Designing a minibinder against a putative oxidoreductase from Pseudomonadota

The starting design was a 77-residue minibinder whose first strand paired, backbone to backbone, with the target strand running from R139 to V148. Its helix lay across target V141 and I143 and reached the target helix bearing L17, L24 and R28. On another side, binder I31, F36 and F38 met the target helix bearing F118, V121 and R122. The target was a putative oxidoreductase from Pseudomonadota, possibly just one domain of it. All structures and binding outcomes described here were computed, and none was measured.

Target sequence: MHINNSVIVITGGGSGLGAATAGLLVQRGAHVVLADITEEAGSMTATRLGANARFVATDVTKEESVVALVSAAKEIGSIRGVINCAGVAPAEKIVGRERPHRLDTFARTININLIGTFNVVRLCAAAMSENEPDETGERGVIINTAFVADGR

Starting binder sequence: GIPPGQRLLLDAIRIREPDPDGEPEPSPVRIPGPPFPFAVPPDVEIESVSIDADDDNFDGLSDSQIELIEIIREAAA

A model of the two together, with the target as the first chain:
Amino acid sequence: MHINNSVIVITGGGSGLGAATAGLLVQRGAHVVLADITEEAGSMTATRLGANARFVATDVTKEESVVALVSAAKEIGSIRGVINCAGVAPAEKIVGRERPHRLDTFARTININLIGTFNVVRLCAAAMSENEPDETGERGVIINTAFVADGR
Amino acid sequence: GIPPGQRLLLDAIRIREPDPDGEPEPSPVRIPGPPFPFAVPPDVEIESVSIDADDDNFDGLSDSQIELIEIIREAAA
């Protein structure tokens, strides 16, 4: 893929690794679509990055939200890249000063980090399947990111 | 940068047309979850490879994937 003029969707693009990656891609001439649930952070990042960045408020755990994300990105052009940076690390310990880790907080972490990533992958891959293949036969690429413990 | 005591793991997924001349690289995409009617057209193949972001071995990755991974590494630095 040629990054210049490419359309790249970045989930979790409102902050952290996602926002930093979006900035480097814009510098290389990409059009980035910042998908984030946090509207304030996502809008600020899009404004900072300028005309080649667009924010789309997205809950990755909701099918209709990701369908709308894909539709918004396709208005710019064919989606050639997706970088999944959406995710949460709960701040609560298993046993905190006040109470044990809540089951609903753990379920939310799994729902976003696992189910939400799958939802974005499946819908973006379906969109990429409709792209014309390039000279190498490639229709698109998706990179999932995760910070994991380095306890080996 | 990367938080202390953590490392960045990458899943690289590639959507492409099948190689008709037998580069047999049947690496099915591992998408967790129940089976859905996830219809893949017959002229489409989906491949996946997992690497650490610090890994210099890019075997099985396309030039597009390597370029994005290097940008992600720079962003994480």

Each trial changed the running best, which at first was the starting design. Residues belong to the binder unless marked as the target's.

Trial 1. P32L and S62L changed two loop residues. P32 had only grazed target F118, while S62 had hydrogen-bonded to target E138. This form of the binder was predicted to grip the target less tightly. L32 reached target T117, N144 and A146, but L62 could only lean against target E138. R14 also lost its salt bridge to that glutamate and its hydrogen bond to target T136. Disrupting this polar cluster may have cost more than the new packing returned.

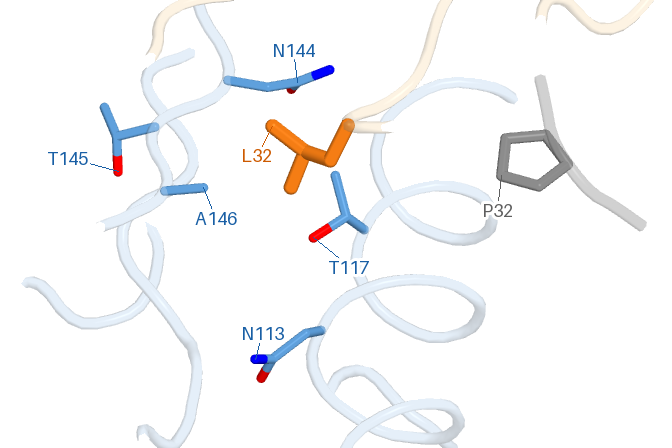
P32L near target T117, N144 and A146, with the old binder laid onto the new pose, the old side chain gray, the new one orange and target residues blue. In every panel, a dashed line is a polar contact in that particular model; the text goes by what most predictions agree on, which may be fewer bonds.

Trial 2. S64F replaced a helix serine that had touched target M1 and V141 and hydrogen-bonded to target E138 and the M1 backbone. For this variant, the modelled interface bound no differently. The ring gave up the hydrogen bonds but spread across target M1, H2, I3, R80 and V141. Broader packing probably offset the lost polar contacts, and the serine stayed.

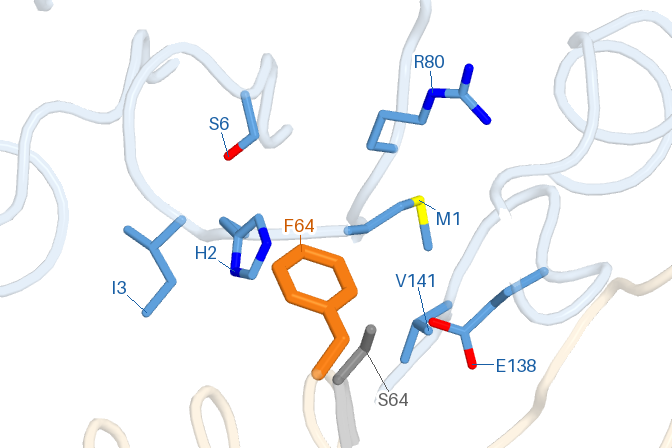
S64F beside target M1, H2, I3, R80, E138 and V141.

Trial 3. R7K altered a first-strand residue that had paired with the backbone of target V148, touched target D150 and sat near the like charge of target R152. Relative to the running best, R7K was predicted to bind about the same. Lysine kept the pairing and packing without the close approach to target R152, which suggests that the repulsion had been minor. R7 was retained.

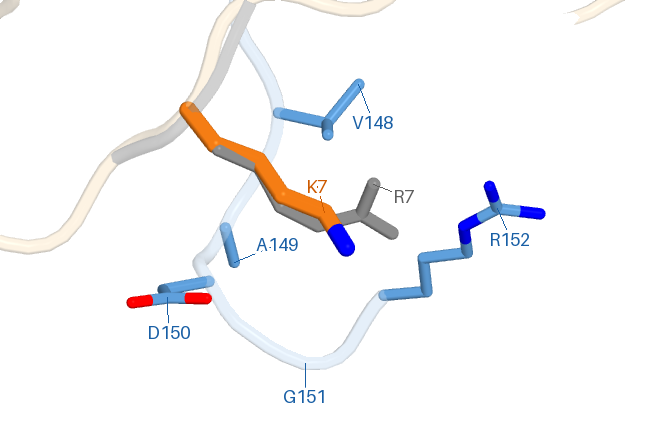
R7K with target V148, D150 and R152.

Trial 4. L9I and P34F came together. L9, in the first strand, had paired with target A146 and rested against target V148, while P34, in the third strand, had no lasting contact. This form of the binder was predicted to grip more tightly. I9 kept the leucine's contacts, and F34 settled onto target T117, F118 and V121. An aromatic ring suits that largely nonpolar helix face, and branched isoleucine suits a strand, so either could have helped. Both were carried forward.

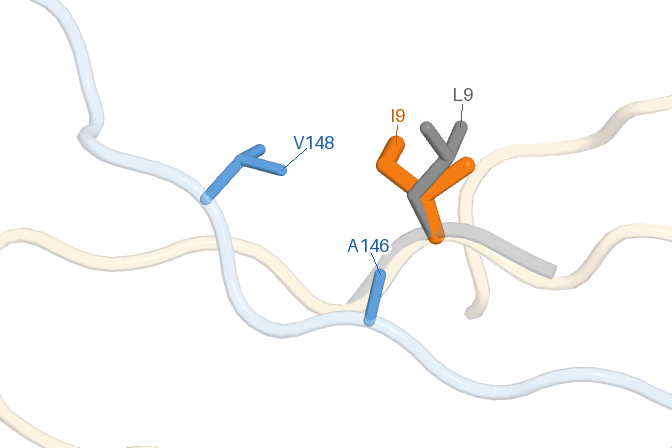
L9I next to target A146 and V148.

Trial 5. E45R reversed the charge of a fourth-strand residue that had no steady contact with the target. For the E45R variant, the interface was computed to bind better. The arginine also stayed clear of the target. Elsewhere, P35 gained contact with target L114 and F34 lost target V121, shifts that do not explain the gain. A longer-range charge effect or an effect on the binder's own fold was possible. R45 joined the running best.

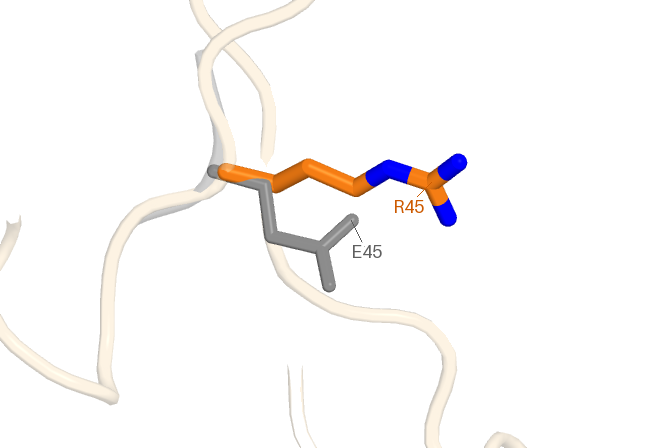
E45R, with no target residue close enough to be drawn.

Trial 6. D11E, E17V, G22E and P35I were combined. In the first strand, D11 had paired with target N144, and in the loop beyond, E17 had touched target P133 and bonded to the G137 backbone. Loop residue G22 had no regular partner, and third-strand P35 had touched target L114. Relative to the running best, the set was expected to bind worse. E11 and V17 preserved the old contacts, E22 made none, and I35 lost target L114. That loss, or replacing a flexible glycine, might have been responsible, but the trial could not separate them.

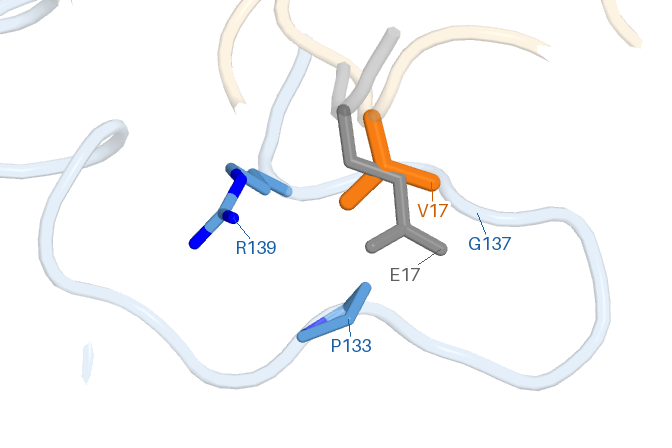
E17V alongside target P133, G137 and R139.

Trial 7. The changes were P3R, I15E, F34H and S62K. Loop residue P3 had touched target F147, and first-strand I15 had nestled among target A125, M128 and I142 while pairing with R139 and G140. F34 had covered target L114, T117 and F118, and S62 had bonded to target E138. This form was predicted to grip far less tightly. The binder shifted, with E15 moving to target P133 and G137, and I9 now pairing with target N144. R3 formed a salt bridge with target D150, H34 touched target V121, and K62 scarcely reached target E138. Burying a charge in a nonpolar pocket is costly, so I15E was a plausible cause of the slipped strand, though it was not tested alone.

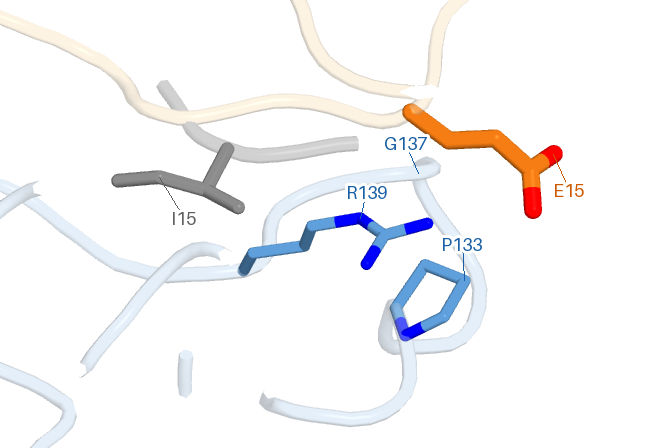
I15E near target P133, G137 and R139, with the old binder laid onto the new pose.

Trial 8. F38N and I71M changed a loop residue that had leaned on target F118 and a helix residue that had met target L24, L25 and R28. For this variant, the modelled interface bound worse. M71 kept the same partners, but N38 made no lasting contact, and F34 slipped off target L114 and T117. A small polar amide was probably a poor substitute for a ring on this hydrophobic face, although the methionine may have contributed.

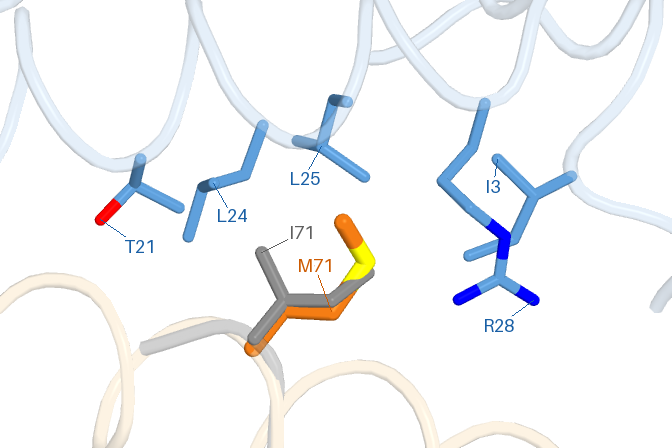
I71M against target L24, L25 and R28.

Trial 9. E17R was paired with I69M. E17 had lain against target P133 and G137, and I69, in the helix, against target I143. Relative to the running best, the pair was predicted to bind worse. R17 reproduced the glutamate's contacts, whereas M69 only brushed target I143. Looser packing over the target strand was the visible difference, but an effect of the charge reversal could not be excluded.

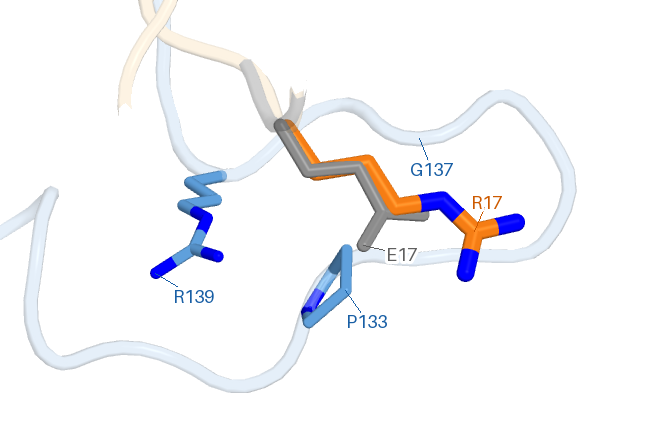
E17R with target P133, G137 and R139.

Trial 10. L10I and R14E both fell in the first strand. L10 had rested on target I143 and T145, while R14 had formed a salt bridge with target E138 and a hydrogen bond with T136. This form of the binder was expected to grip less tightly. I10 made only glancing contact with target I143 and N144, and E14 placed a negative charge beside target E138. Both weaker packing and the switch from attraction to repulsion could have hurt.

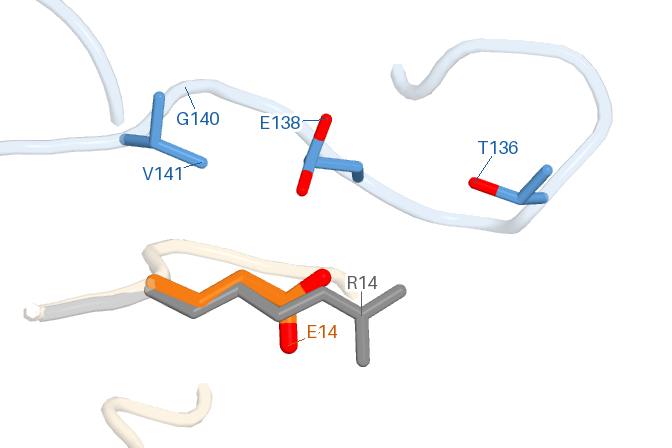
R14E beside target T136, E138 and V141.

Trial 11. D11E, P32G, S50T and N57D were made together. D11 had held target N144 through the backbone alone. Loop residues P32 and N57 and fourth-strand S50 had no steady target contacts. For this variant, the interface was computed to bind better. E11 added side-chain hydrogen bonding and packing with target N144, G32 grazed target L114, and T50 and D57 stayed clear. I31 gained target T117, while F34 left target T117 and F118. A carboxylate suits an asparagine's amide, and glycine may have let the loop resettle, but no single change could be credited. All four were carried forward.

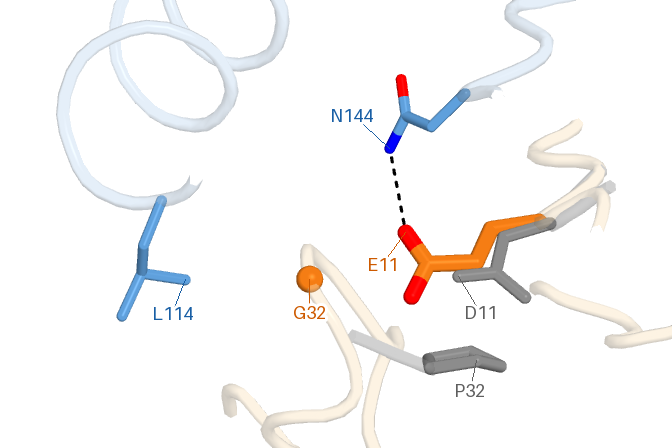
D11E and P32G with target N144 and L114.

Trial 12. The changes were R7F, F38I, V44G and I71M. R7 had paired with target V148 and touched D150, and F38 had spanned target F118 and R122. Loop residue V44 had touched target S129, and I71 had met target L24, L25 and R28. Relative to the running best, the set was predicted to bind far worse. F7 kept the strand pairing, but I38 lost target R122, G44 lost target S129, and M71 lost target R28. Thinning the packing at several sites at once probably added up.

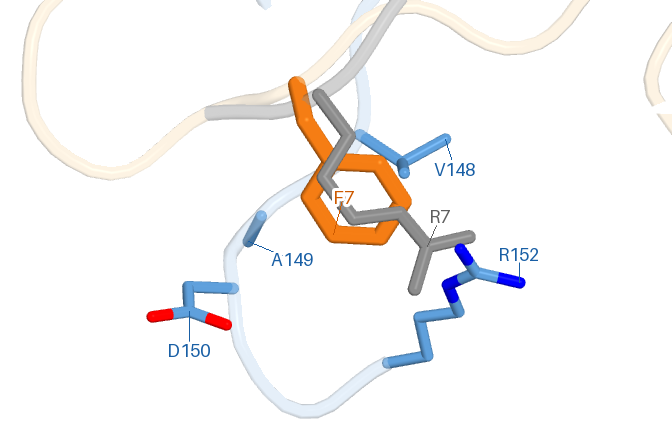
R7F near target V148, D150 and R152.

Trial 13. I31F enlarged a second-strand residue that had sat against target T117, F118 and V121. The I31F form was predicted to grip less tightly. The ring traded target V121 for L114, while F36 lost target L114 and E11 lost its packing with target N144. This spot seemed to suit a compact branched side chain, with the larger ring disturbing its neighbours.

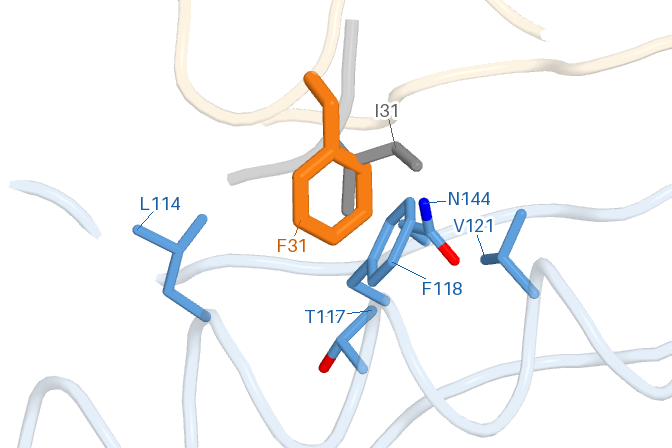
I31F among target L114, T117, F118, V121 and N144.

Trial 14. L10I, E11D, I13A and F34L were combined. Along the first strand, L10 had touched target I143 and T145, E11 had bonded to target N144, and I13 had packed against target V121 and I142. F34 had touched target L114. For this variant, the modelled interface bound far worse. D11 kept the glutamate's contacts, so those did not require the longer side chain. I10 only skimmed the target, A13 retained just its backbone pairing, and L34 lost contact. The combined loss of hydrophobic packing was the likely cause.

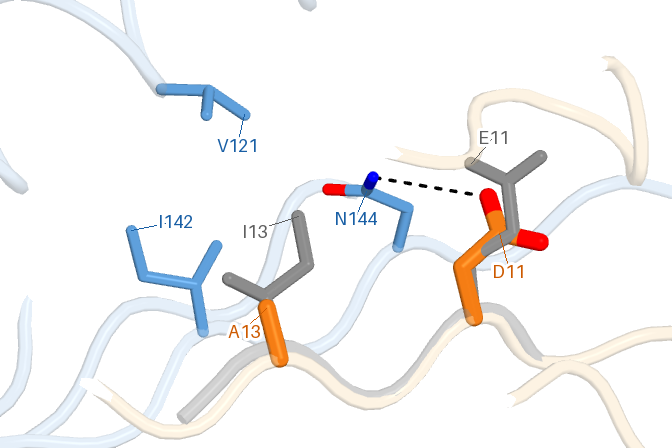
I13A and E11D with target V121, I142 and N144.

Trial 15. The changes were P3T, R7K, E67D and A76L. P3 had touched target F147, and R7 had met target V148 and D150. In the helix, E67 had rested against target I3, and A76 had grazed target L17. Relative to the running best, the set was expected to bind about the same. T3 lost contact, K7 kept only target V148, and D67 scarcely reached target I3, but L76 packed against target L17 and F147. That new nonpolar contact may have balanced the losses. None of the changes was kept.

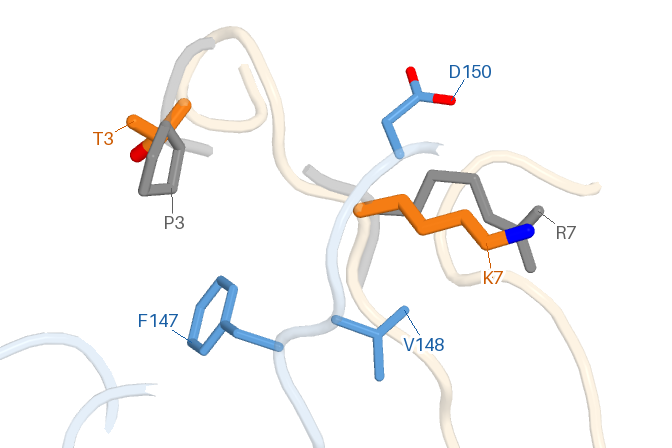
R7K and P3T near target F147, V148 and D150.

Trial 16. E17V and G60E changed two loop residues. E17 had touched target P133 and bonded to the G137 backbone, while G60 had no regular partner. This form was predicted to grip about as tightly. V17 preserved the contacts and E60 made none, consistent with neither side chain mattering much to the interface. The running best stood.

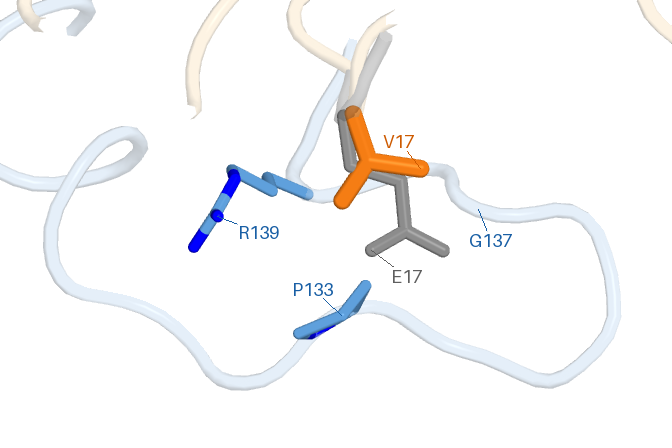
E17V next to target P133, G137 and R139.

Trial 17. V44Y and Q65F introduced rings where V44 had touched target S129 and helix residue Q65 had touched target V141. For this variant, the interface was computed to bind far worse. Y44 moved to target A125 and F65 to target I143. E11 lost its side-chain contacts with target N144, and L8 left target L17. The added bulk may have unsettled the neighbouring first strand, though the two changes could not be told apart.

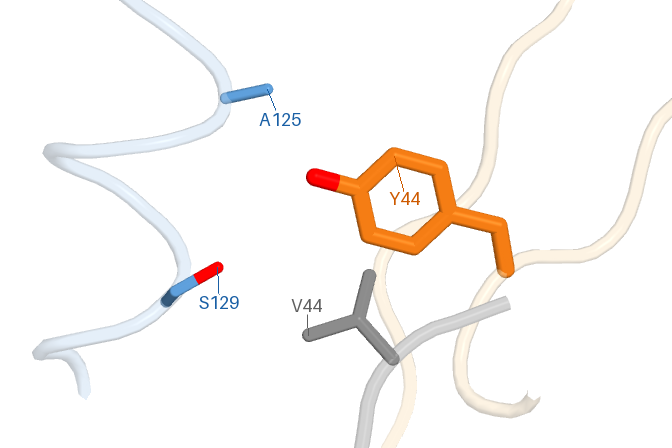
V44Y with target A125 and S129, with the old binder laid onto the new pose.

Trial 18. E17V alone replaced the loop glutamate lying against target P133 and G137. Relative to the running best, it was predicted to bind about the same. Valine kept the packing and the backbone hydrogen bond, which suggested that this position did not need a negative charge and that E17V was unlikely to explain trial 6. E17 stayed.

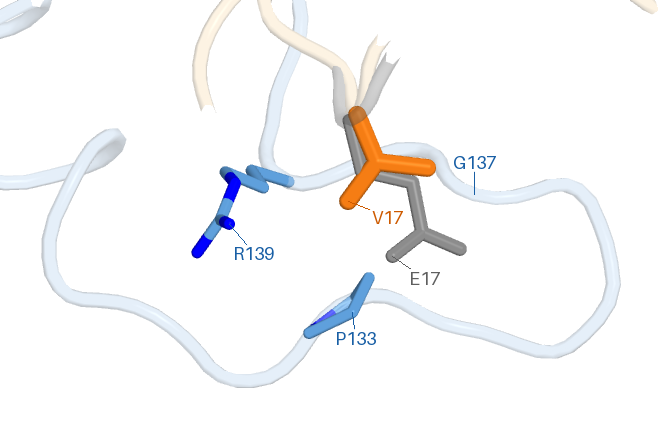
E17V beside target P133, G137 and R139.

Trial 19. G22E added a charged side chain at a loop position with no steady target contact. The G22E form was predicted to grip less tightly. E22 did not engage the target either, and F36 lost target L114. The contacts explain little here, but the loop may have needed glycine's backbone freedom. This change could also have contributed to the result of trial 6.

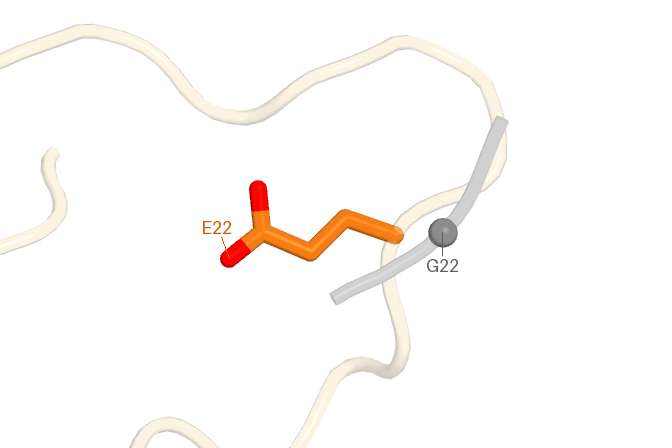
G22E, with no target residue near enough to be drawn.

The best design overall came from trial 11. It carried L9I, D11E, P32G, P34F, E45R, S50T and N57D, had a confidently modelled interface, and was predicted to bind far better than the starting design.

Final binder sequence: GIPPGQRLILEAIRIREPDPDGEPEPSPVRIGGFPFPFAVPPDVRIESVTIDADDDDFDGLSDSQIELIEIIREAAA

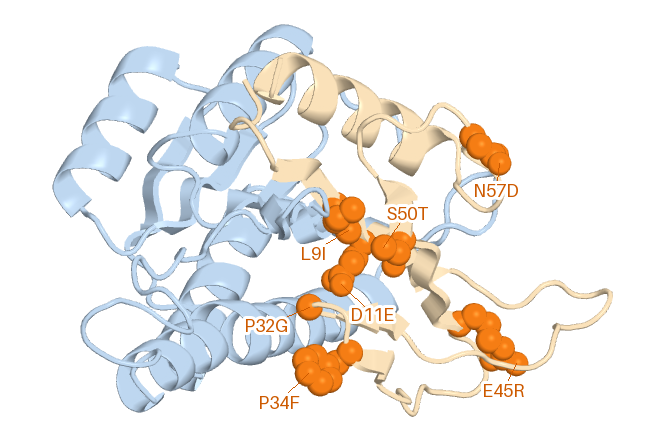
The whole final complex, with the target pale blue, the binder pale orange and the side chains that differ from the start as orange spheres.

For this target, the predictions favored a binder strand paired in register along target R139 to V148, with well-fitted hydrophobic side chains: L10 on target I143 and T145, I13 against target V121 and I142, and I15 among target A125, M128 and I142. They favored polar partners where the target was polar, with an acidic residue at 11 for target N144, and R14 and S62 for target E138.

On the target helix from L114 to R122, they favored compact I31 alongside aromatic F34, F36 and F38. The binder helix supplied aliphatic L68, I69, I71 and I72 to cover target I143 and the patch around target L17, L24 and L25. Away from the interface, arginine was preferred to glutamate at 45, and glycine to glutamate at 22. Lysine at 7, valine at 17 and phenylalanine at 64 were tolerated without predicted gain.

The predictions argued against a ring at 31. Less certainly, because these changes came in groups, they argued against a charge at 15, an acid at 14, isoleucine at 10, smaller side chains at 13, 34 and 38, and rings at 44 and 65.